Reading the ninH surface: what a nanobody needs to hold it

Picture one acidic residue, an aspartate, on an exposed loop with a lysine just before it and a glycine and another lysine just after. What should a binder bring to a spot like that: charge, grease, or simply its own backbone? That is the puzzle here. The target is protein ninH, and the binder is a nanobody, a single antibody domain that makes contact mainly through three loops, CDR1, CDR2 and CDR3. Everything said here about structure and binding comes from computer prediction, not from measurement.

The target sequence: MTFSVKTIPDMLVEAYGNQTEVARRLKCSRGTVRKYVDDKDGKMHAIVNDVLMVHRGWSERDALLRKN
The starting nanobody: QVQLVETGGGLVQAGGSLRLSCAASGRIGSRYLIAWFRQAPGTEREFVALIVLQIYTRYADSVKGRFVISRDNDKNMAYLQMNSLKSEDTAIYYCGAGKVTNGIITNIEKEVQYWGQGTQVTVSS

Here is the predicted structure of the unmutated complex.
Amino acid sequence: MTFSVKTIPDMLVEAYGNQTEVARRLKCSRGTVRKYVDDKDGKMHAIVNDVLMVHRGWSERDALLRKN
Amino acid sequence: QVQLVETGGGLVQAGGSLRLSCAASGRIGSRYLIAWFRQAPGTEREFVALIVLQIYTRYADSVKGRFVISRDNDKNMAYLQMNSLKSEDTAIYYCGAGKVTNGIITNIEKEVQYWGQGTQVTVSS
């Protein structure tokens, strides 16, 4: 079983703080990136296999990630 | 250093429910994965469930839909709710924890740095 798990703060470190680049990689708005810039413990989001997942609806997203 | 202690094991009738708890003596933040494994006599230890960060969970196919993993980071606790138990669920259940430092997990068991001593679950027919 292979998967990756990151947070938006992790991606911001990799991108030298460039929120626009993180948004581009996640295919989401920069406003979405800004919403989670302080969620370093992943309490409200996670990035699993490069897909942004948020607190609500988690079990359905887990099933989708399993297809990939 | 973290020590893990499982509680909640015991004897239960088939079709019944049981809730396992895993208490950590040291702080385990959401950057730790928490996983449950089990081992029956004469078999290899097998993966049961994992939770990483607060919200990402995975399950072995044999328990999917019947078991639910959760965690409470403020209390340094993790839980495994086991419903619709079958005789084949009889095993020693181990709680494991490991810090996820690189974001890529290829083998959950190898990511576990700390293991509990296990709690016996016995499901009678």

Residue numbers simply count along each chain. The aspartate is the target's D41, between K40, G42 and K43. Next to this loop lies a greasier strand, M1 to K6, with F3 and V5 prominent, and nearby is a second acid, D10. In the starting model, the binder's S30 hydrogen-bonds to the backbone of D41, and its R31 forms a salt bridge with D10. From CDR2, L53, Q54, I55 and Y56 cover the loop and the strands beside it, while G103 and I105 in CDR3 pair backbone to backbone with the target's V5 and F3.

Take the first mutant, Q to L at position 54. This CDR2 residue packs on the target's G42 and K43. What's the likely effect of swapping a polar side chain for a greasy one?
Result: Likely no real change in binding, so Q54 stays. In the model, L54 pairs through its backbone with D41 and G42 and packs on D41 and K43, while the binder's R31 gains a hydrogen bond to the backbone of K40. The contacts don't explain why these additions bring no predicted gain.

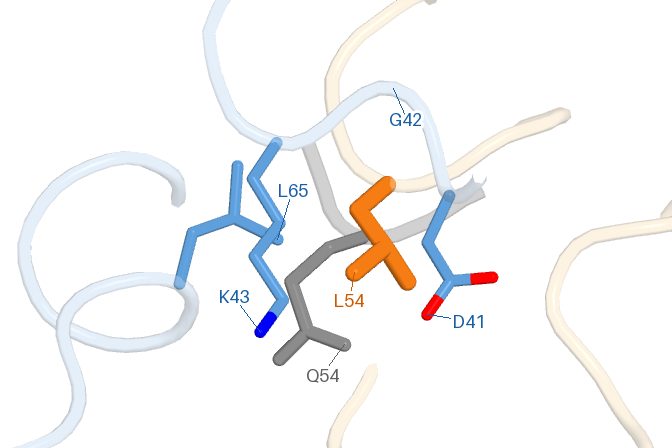
Q54L in close-up, with the old side chain gray, the new one orange and the target's D41, G42, K43 and L65 blue. Throughout, dashed lines are the polar contacts of just the one model drawn; only those that persist from model to model count as bonds in the text.

Now R to V at position 58, late in CDR2, where the arginine only grazes the target's M1 and F3. Is the R58V variant worth synthesizing if my goal is a binder predicted to hold tighter?
Result: Probably not; predicted binding looks unchanged, and R58 stays. V58 now packs on M1. Perhaps one small greasy contact roughly offsets the light touch that is given up.

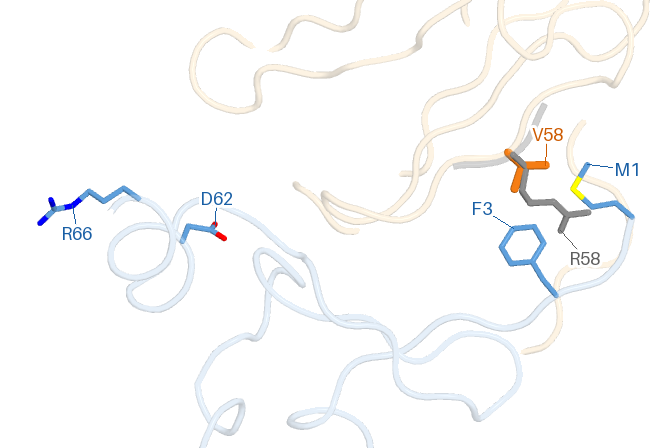
R58V in close-up, with the target's M1, F3, D62 and R66.

The next mutant has two changes in CDR2: Y to R at position 56 and T to R at position 57. Y56 packs on the target's F3, V5 and V48; T57 has no steady contact. Gain, loss or no change from this pair?
Result: Loss, by prediction, and the best design so far is kept. The model gives no reliable placement for either arginine, so there are no new contacts to read. A charged side chain probably suits the greasy surroundings of Y56 poorly, but the pair is not separated here.

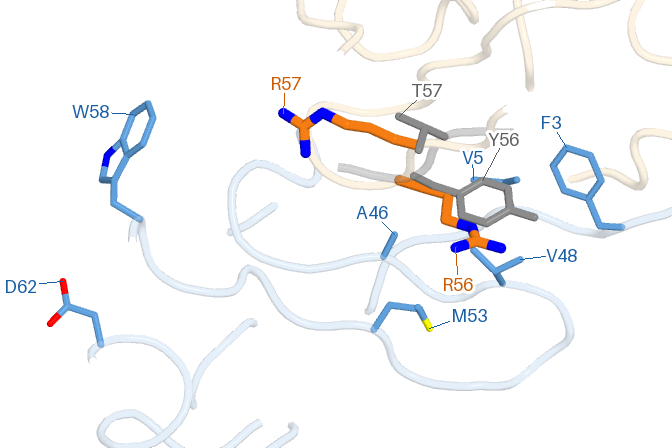
Y56R and T57R in close-up, with target residues including F3, V5, V48 and M53.

Next, two changes on different loops: I to R at position 55 in CDR2 and I to N at position 105 in CDR3. I55 packs on the target's H45, A46, V54 and H55. I105 packs on F3 and pairs with it backbone to backbone. Can you tell me, please, whether binding to the target gets worse or better with this variant?
Result: Better, most likely, and both changes are carried forward. The whole pose shifts. R55 packs on K43, H55 and W58 and hydrogen-bonds to H55, while N105 makes only light contact. The binder's I104 takes over the packing and backbone pairing with F3, and Q54 now pairs through its backbone with D41. Some greasy contacts go: L50 and Y56 leave F3, and L53 leaves A46. Arginine's polar reach may suit H55, but neither change can claim the gain alone.

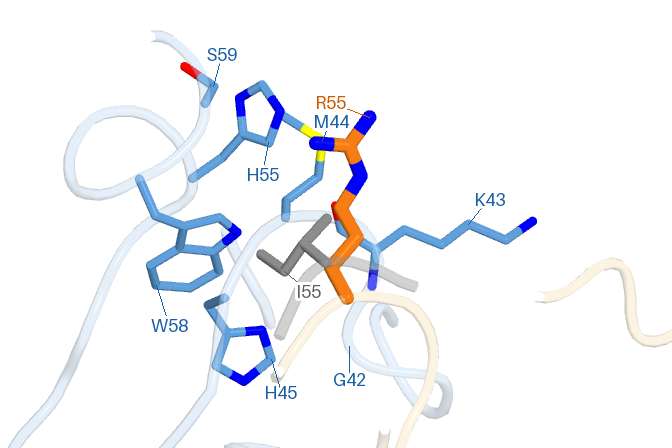
I55R in close-up, with target residues including K43, H45, H55 and W58.

With the pose shifted, Q to L at position 54 comes up again. Q54 now pairs through its backbone with the target's D41 and packs on K43. Is binding to the target preserved in the Q54L variant this time?
Result: Preserved and improved, according to the prediction, and L54 is carried forward. The backbone pairing with D41 remains, and L54 packs on D41 as well as K43. Leucine's greasy side chain probably covers this loop better than glutamine's polar one in the new pose.

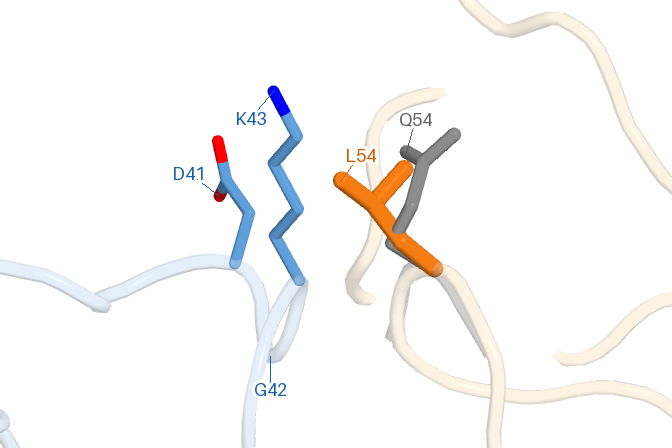
Q54L in the shifted pose, with the target's D41, G42 and K43.

What about trimming the tip of CDR2, with L to A at position 53 and L to I at position 54? L53 packs on the target's V5, T7, D41 and G42; L54 pairs with D41 and packs on D41 and K43. Does this double change make the binder a better binder?
Result: No, a much worse one is predicted, and both leucines stay. Neither new residue is placed reliably. Alanine is much smaller than leucine, so lost packing at position 53 is a plausible cause, though the isoleucine may share the blame.

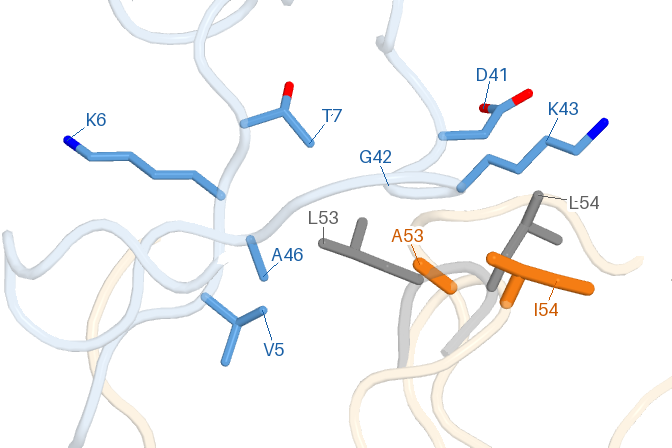
L53A and L54I laid onto the earlier design's pose, with target residues including V5, T7, D41 and K43.

Move to CDR3 and reverse a charge: E to R at position 109. E109 has no steady contact with the target. What's the likely effect of E109R?
Result: Likely no real change in binding, and E109 stays. R109 finds no steady contact either. A side chain that doesn't meet the target probably has little direct say in binding.

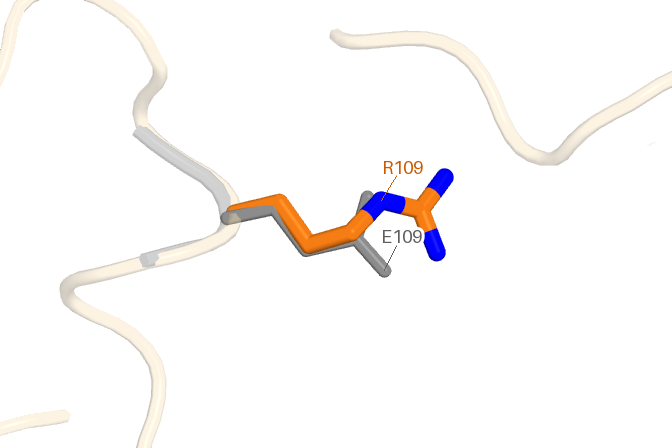
E109R in close-up, with no target residue near enough to be drawn.

Still in CDR3, try G to T at position 103. In the best design so far, G103 is only lightly in touch with the target's T2 and F3. Is the G103T variant worth synthesizing if my goal is a gain in predicted binding?
Result: Yes, likely worth it, and T103 is carried forward. T103 packs on T2, and its neighbor N102 now pairs through its backbone with V5 and packs on K6. Glycine has no side chain to offer, so the likely benefit is the added contact.

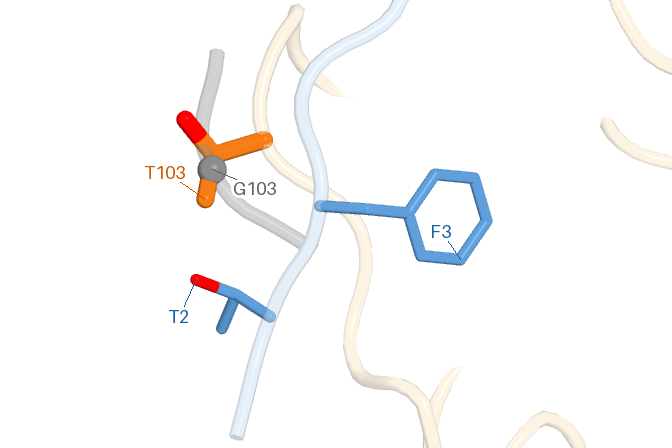
G103T in close-up, with the target's T2 and F3.

Here is another pair: R to T at position 58 and N to Y at position 105. R58 now packs on the target's F3, while N105 lies lightly against M1, T2 and F3. Gain, loss or no change from R58T with N105Y?
Result: Loss, and a large one by prediction; the best design so far is unchanged. Neither new side chain has a trustworthy position. Tyrosine is far bulkier than asparagine and may not fit, but threonine also gives up arginine's reach, and the two effects are not separated.

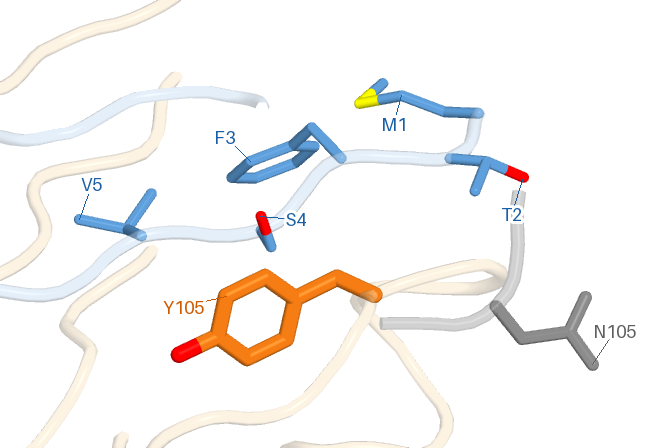
N105Y in close-up, with the target's M1, T2, F3, S4 and V5.

Back to the charged loop, with R to K at position 31 in CDR1 and L to D at position 54 in CDR2. R31 forms a salt bridge with the target's D10 and hydrogen-bonds to the backbone of K40. L54 pairs with D41 and packs on D41 and K43. Can you tell me, please, whether binding gets worse or better with this variant?
Result: Worse, most likely, so R31 and L54 stay. K31 keeps the salt bridge but not the hydrogen bond to K40. D54 keeps its backbone pairing and gains a salt bridge with K43, yet it sets a negative charge close to D41's own. That repulsion may contribute, though the lysine change is mixed in.

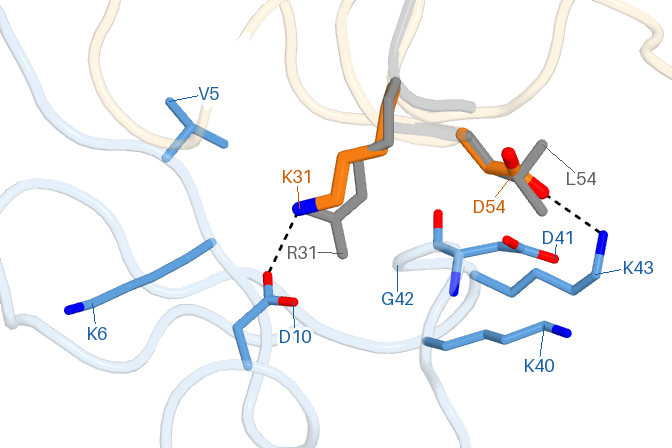
L54D and R31K in close-up, with target residues including D10, K40, D41 and K43.

Next, R to P at position 55, where the arginine packs on the target's K43 and H55. Is binding to the target preserved in the R55P variant?
Result: No, it's predicted to be much reduced, and R55 stays. The pose shifts, and P55 packs on M53 instead. S30 loses its hydrogen bond to D41, R31 loses the one to K40, and L53 no longer packs on D41. Proline has neither arginine's charge nor its length, which probably costs the hold on this side of the loop.

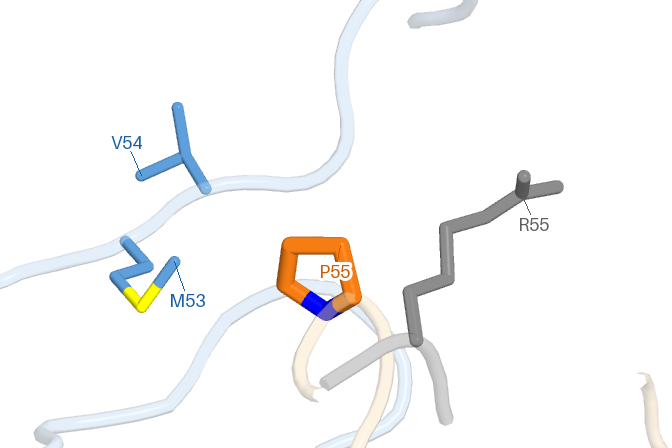
R55P, with the old binder laid onto the new pose and the target's M53 and V54 drawn.

Could an aromatic ring serve at position 54? Change L to H there; L54 pairs through its backbone with the target's D41 and packs on D41 and K43. Does L54H make this binder a better binder?
Result: No, a worse one, by prediction, and L54 stays. H54 keeps the backbone pairing but packs only on K43. R31 loses its hydrogen bond to K40, while T106 in CDR3 gains packing on F3. Histidine is more polar than leucine and probably covers the loop less well.

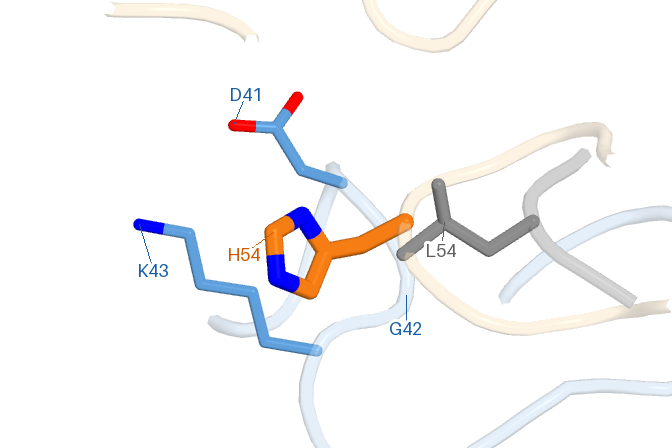
L54H in close-up, with the target's D41, G42 and K43.

Now a single change in CDR3, N to I at position 105, which brings back the starting residue. N105 has only light contact with the target's M1, T2 and F3. What's the likely effect of N105I?
Result: Likely a large loss in binding, and N105 stays. This happens even though I105 packs on F3 and pairs with its backbone, L50 and Y56 also pack on F3, and R58 packs on M1. In exchange, I104 loses its backbone pairing with F3, T103 leaves T2, and R31 loses its bond to K40. The contact list alone doesn't account for so large a drop.

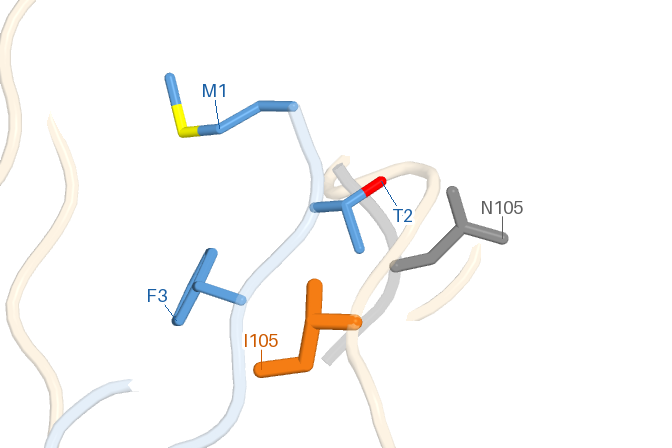
N105I in close-up, with the target's M1, T2 and F3.

Two starting residues return together in the next mutant: L to Q at position 54 and R to I at position 55. L54 pairs with and packs on the target's D41, and also packs on K43; R55 packs on K43 and H55. Is this variant worth synthesizing if my goal is stronger predicted binding?
Result: No, it probably binds much worse, and L54 and R55 stay. Q54 pairs with D41 and G42, and I55 packs on K43, H45, A46 and H55. L53 also gains A46, and Y56 gains F3. But R31 swaps its salt bridge with D10 and its bond to K40 for a hydrogen bond to the backbone of V5, and R58 leaves F3. Losing the charge pairing with D10 is a likely part of the cost.

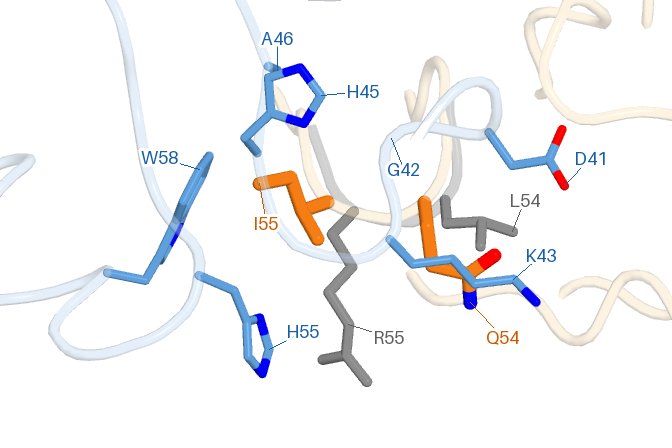
R55I and L54Q in close-up, with target residues including D41, K43, H45 and H55.

Try lengthening a side chain in CDR3: N to Q at position 102. N102 uses its backbone to bond with the target's S4 and V5, and it packs on K6. Gain, loss or no change from N102Q?
Result: No change is predicted, and N102 stays. Q102 keeps the backbone pairing with V5 and packs on K6 and D10, though the bond to S4 is gone. The two side chains carry the same polar group, which may be why the swap is tolerated.

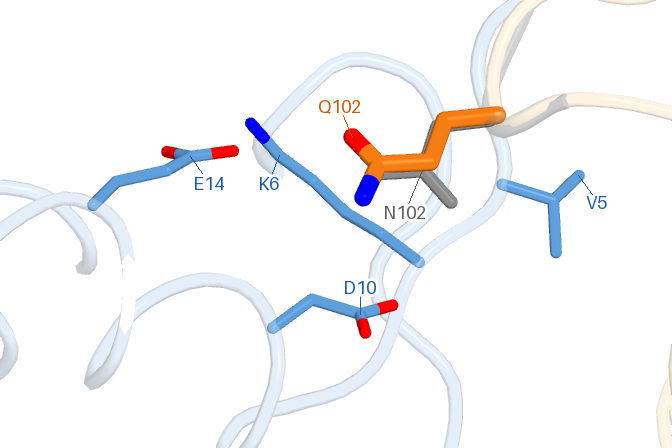
N102Q in close-up, with the target's V5, K6, D10 and E14.

Position 54 again, now L to Y. As before, L54 pairs through its backbone with the target's D41 and packs on D41 and K43. Can you tell me, please, whether binding gets worse or better with the L54Y variant?
Result: Worse, most likely, and L54 stays. Y54 keeps the backbone pairing and the packing on K43 but loses the packing on D41, and R31 loses its bond to K40. Tyrosine is larger than leucine and carries a polar group, so it probably fits this spot less neatly.

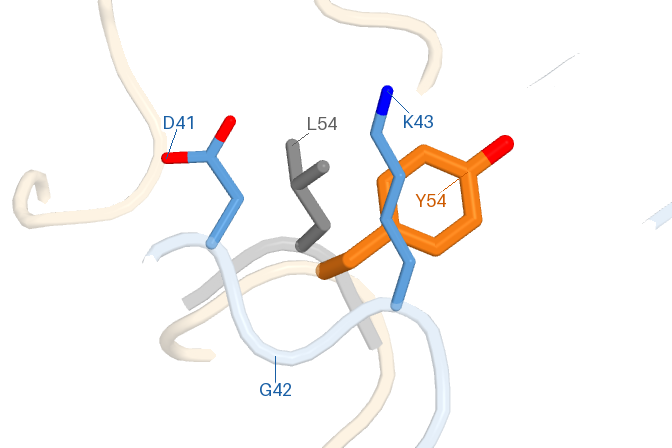
L54Y in close-up, with the target's D41, G42 and K43.

Consider a pair in CDR2: L to I at position 54 and Y to R at position 56. L54 keeps the contacts just described, and Y56 packs on the target's V5 and V48. Is binding to the target preserved in this variant?
Result: No, it's predicted to be much reduced, and both original residues stay. The model can't settle either new side chain. Arginine's charge is probably a poor match for two valines, but the isoleucine's share remains unknown.

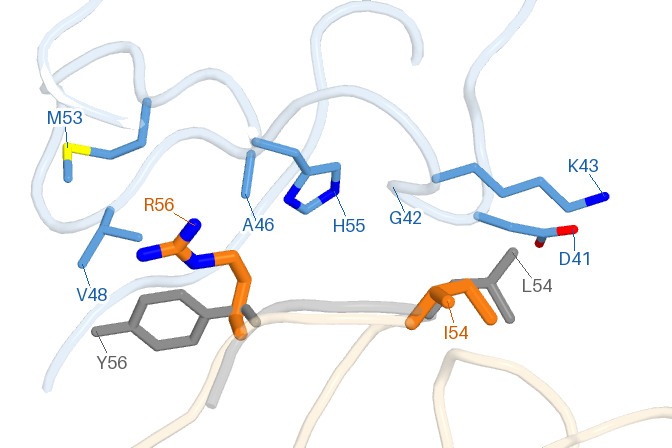
Y56R and L54I in close-up, with target residues including D41, K43, V48 and M53.

The best design overall is therefore the one carrying I55R, I105N, Q54L and G103T. It is predicted to bind far better than the start, with a confidently modelled interface.
The final nanobody: QVQLVETGGGLVQAGGSLRLSCAASGRIGSRYLIAWFRQAPGTEREFVALIVLLRYTRYADSVKGRFVISRDNDKNMAYLQMNSLKSEDTAIYYCGAGKVTNTINTNIEKEVQYWGQGTQVTVSS

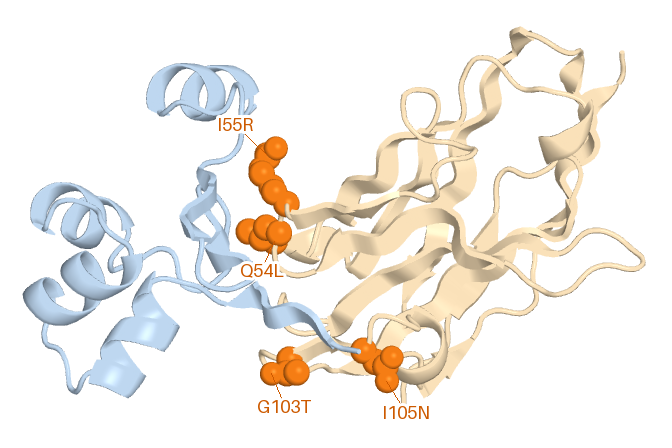
The whole final complex, with the target pale blue, the binder pale orange and the side chains that differ from the start shown as orange spheres.

So what does this target want from a binder? Around D41, the predictions favor a leucine at position 54 that packs on D41 and K43 while its backbone pairs with D41. Histidine and tyrosine each do worse there alone; aspartate and isoleucine appear only in losing pairs. L53 covers V5, T7 and the loop, and a smaller side chain looks risky, though alanine is tried only alongside another change. At position 55, a long, positive arginine beside K43 and H55 is favored. Proline alone is much worse, and isoleucine loses in company.

R31 is worth keeping for D10 and K40, though no mutant tests it alone. Y56 should probably stay aromatic against V5 and V48, since arginine loses in both pairs that include it. Along the strand from M1 to K6, CDR3 works largely through its backbone. Threonine at 103 is predicted to help, asparagine or glutamine is acceptable at 102, and asparagine is strongly preferred to isoleucine at 105, even though isoleucine touches more of F3. What should you avoid? The predictions warn against charge on the greasy valine patch, a negative charge near D41, and the assumption that more contact always brings better predicted binding.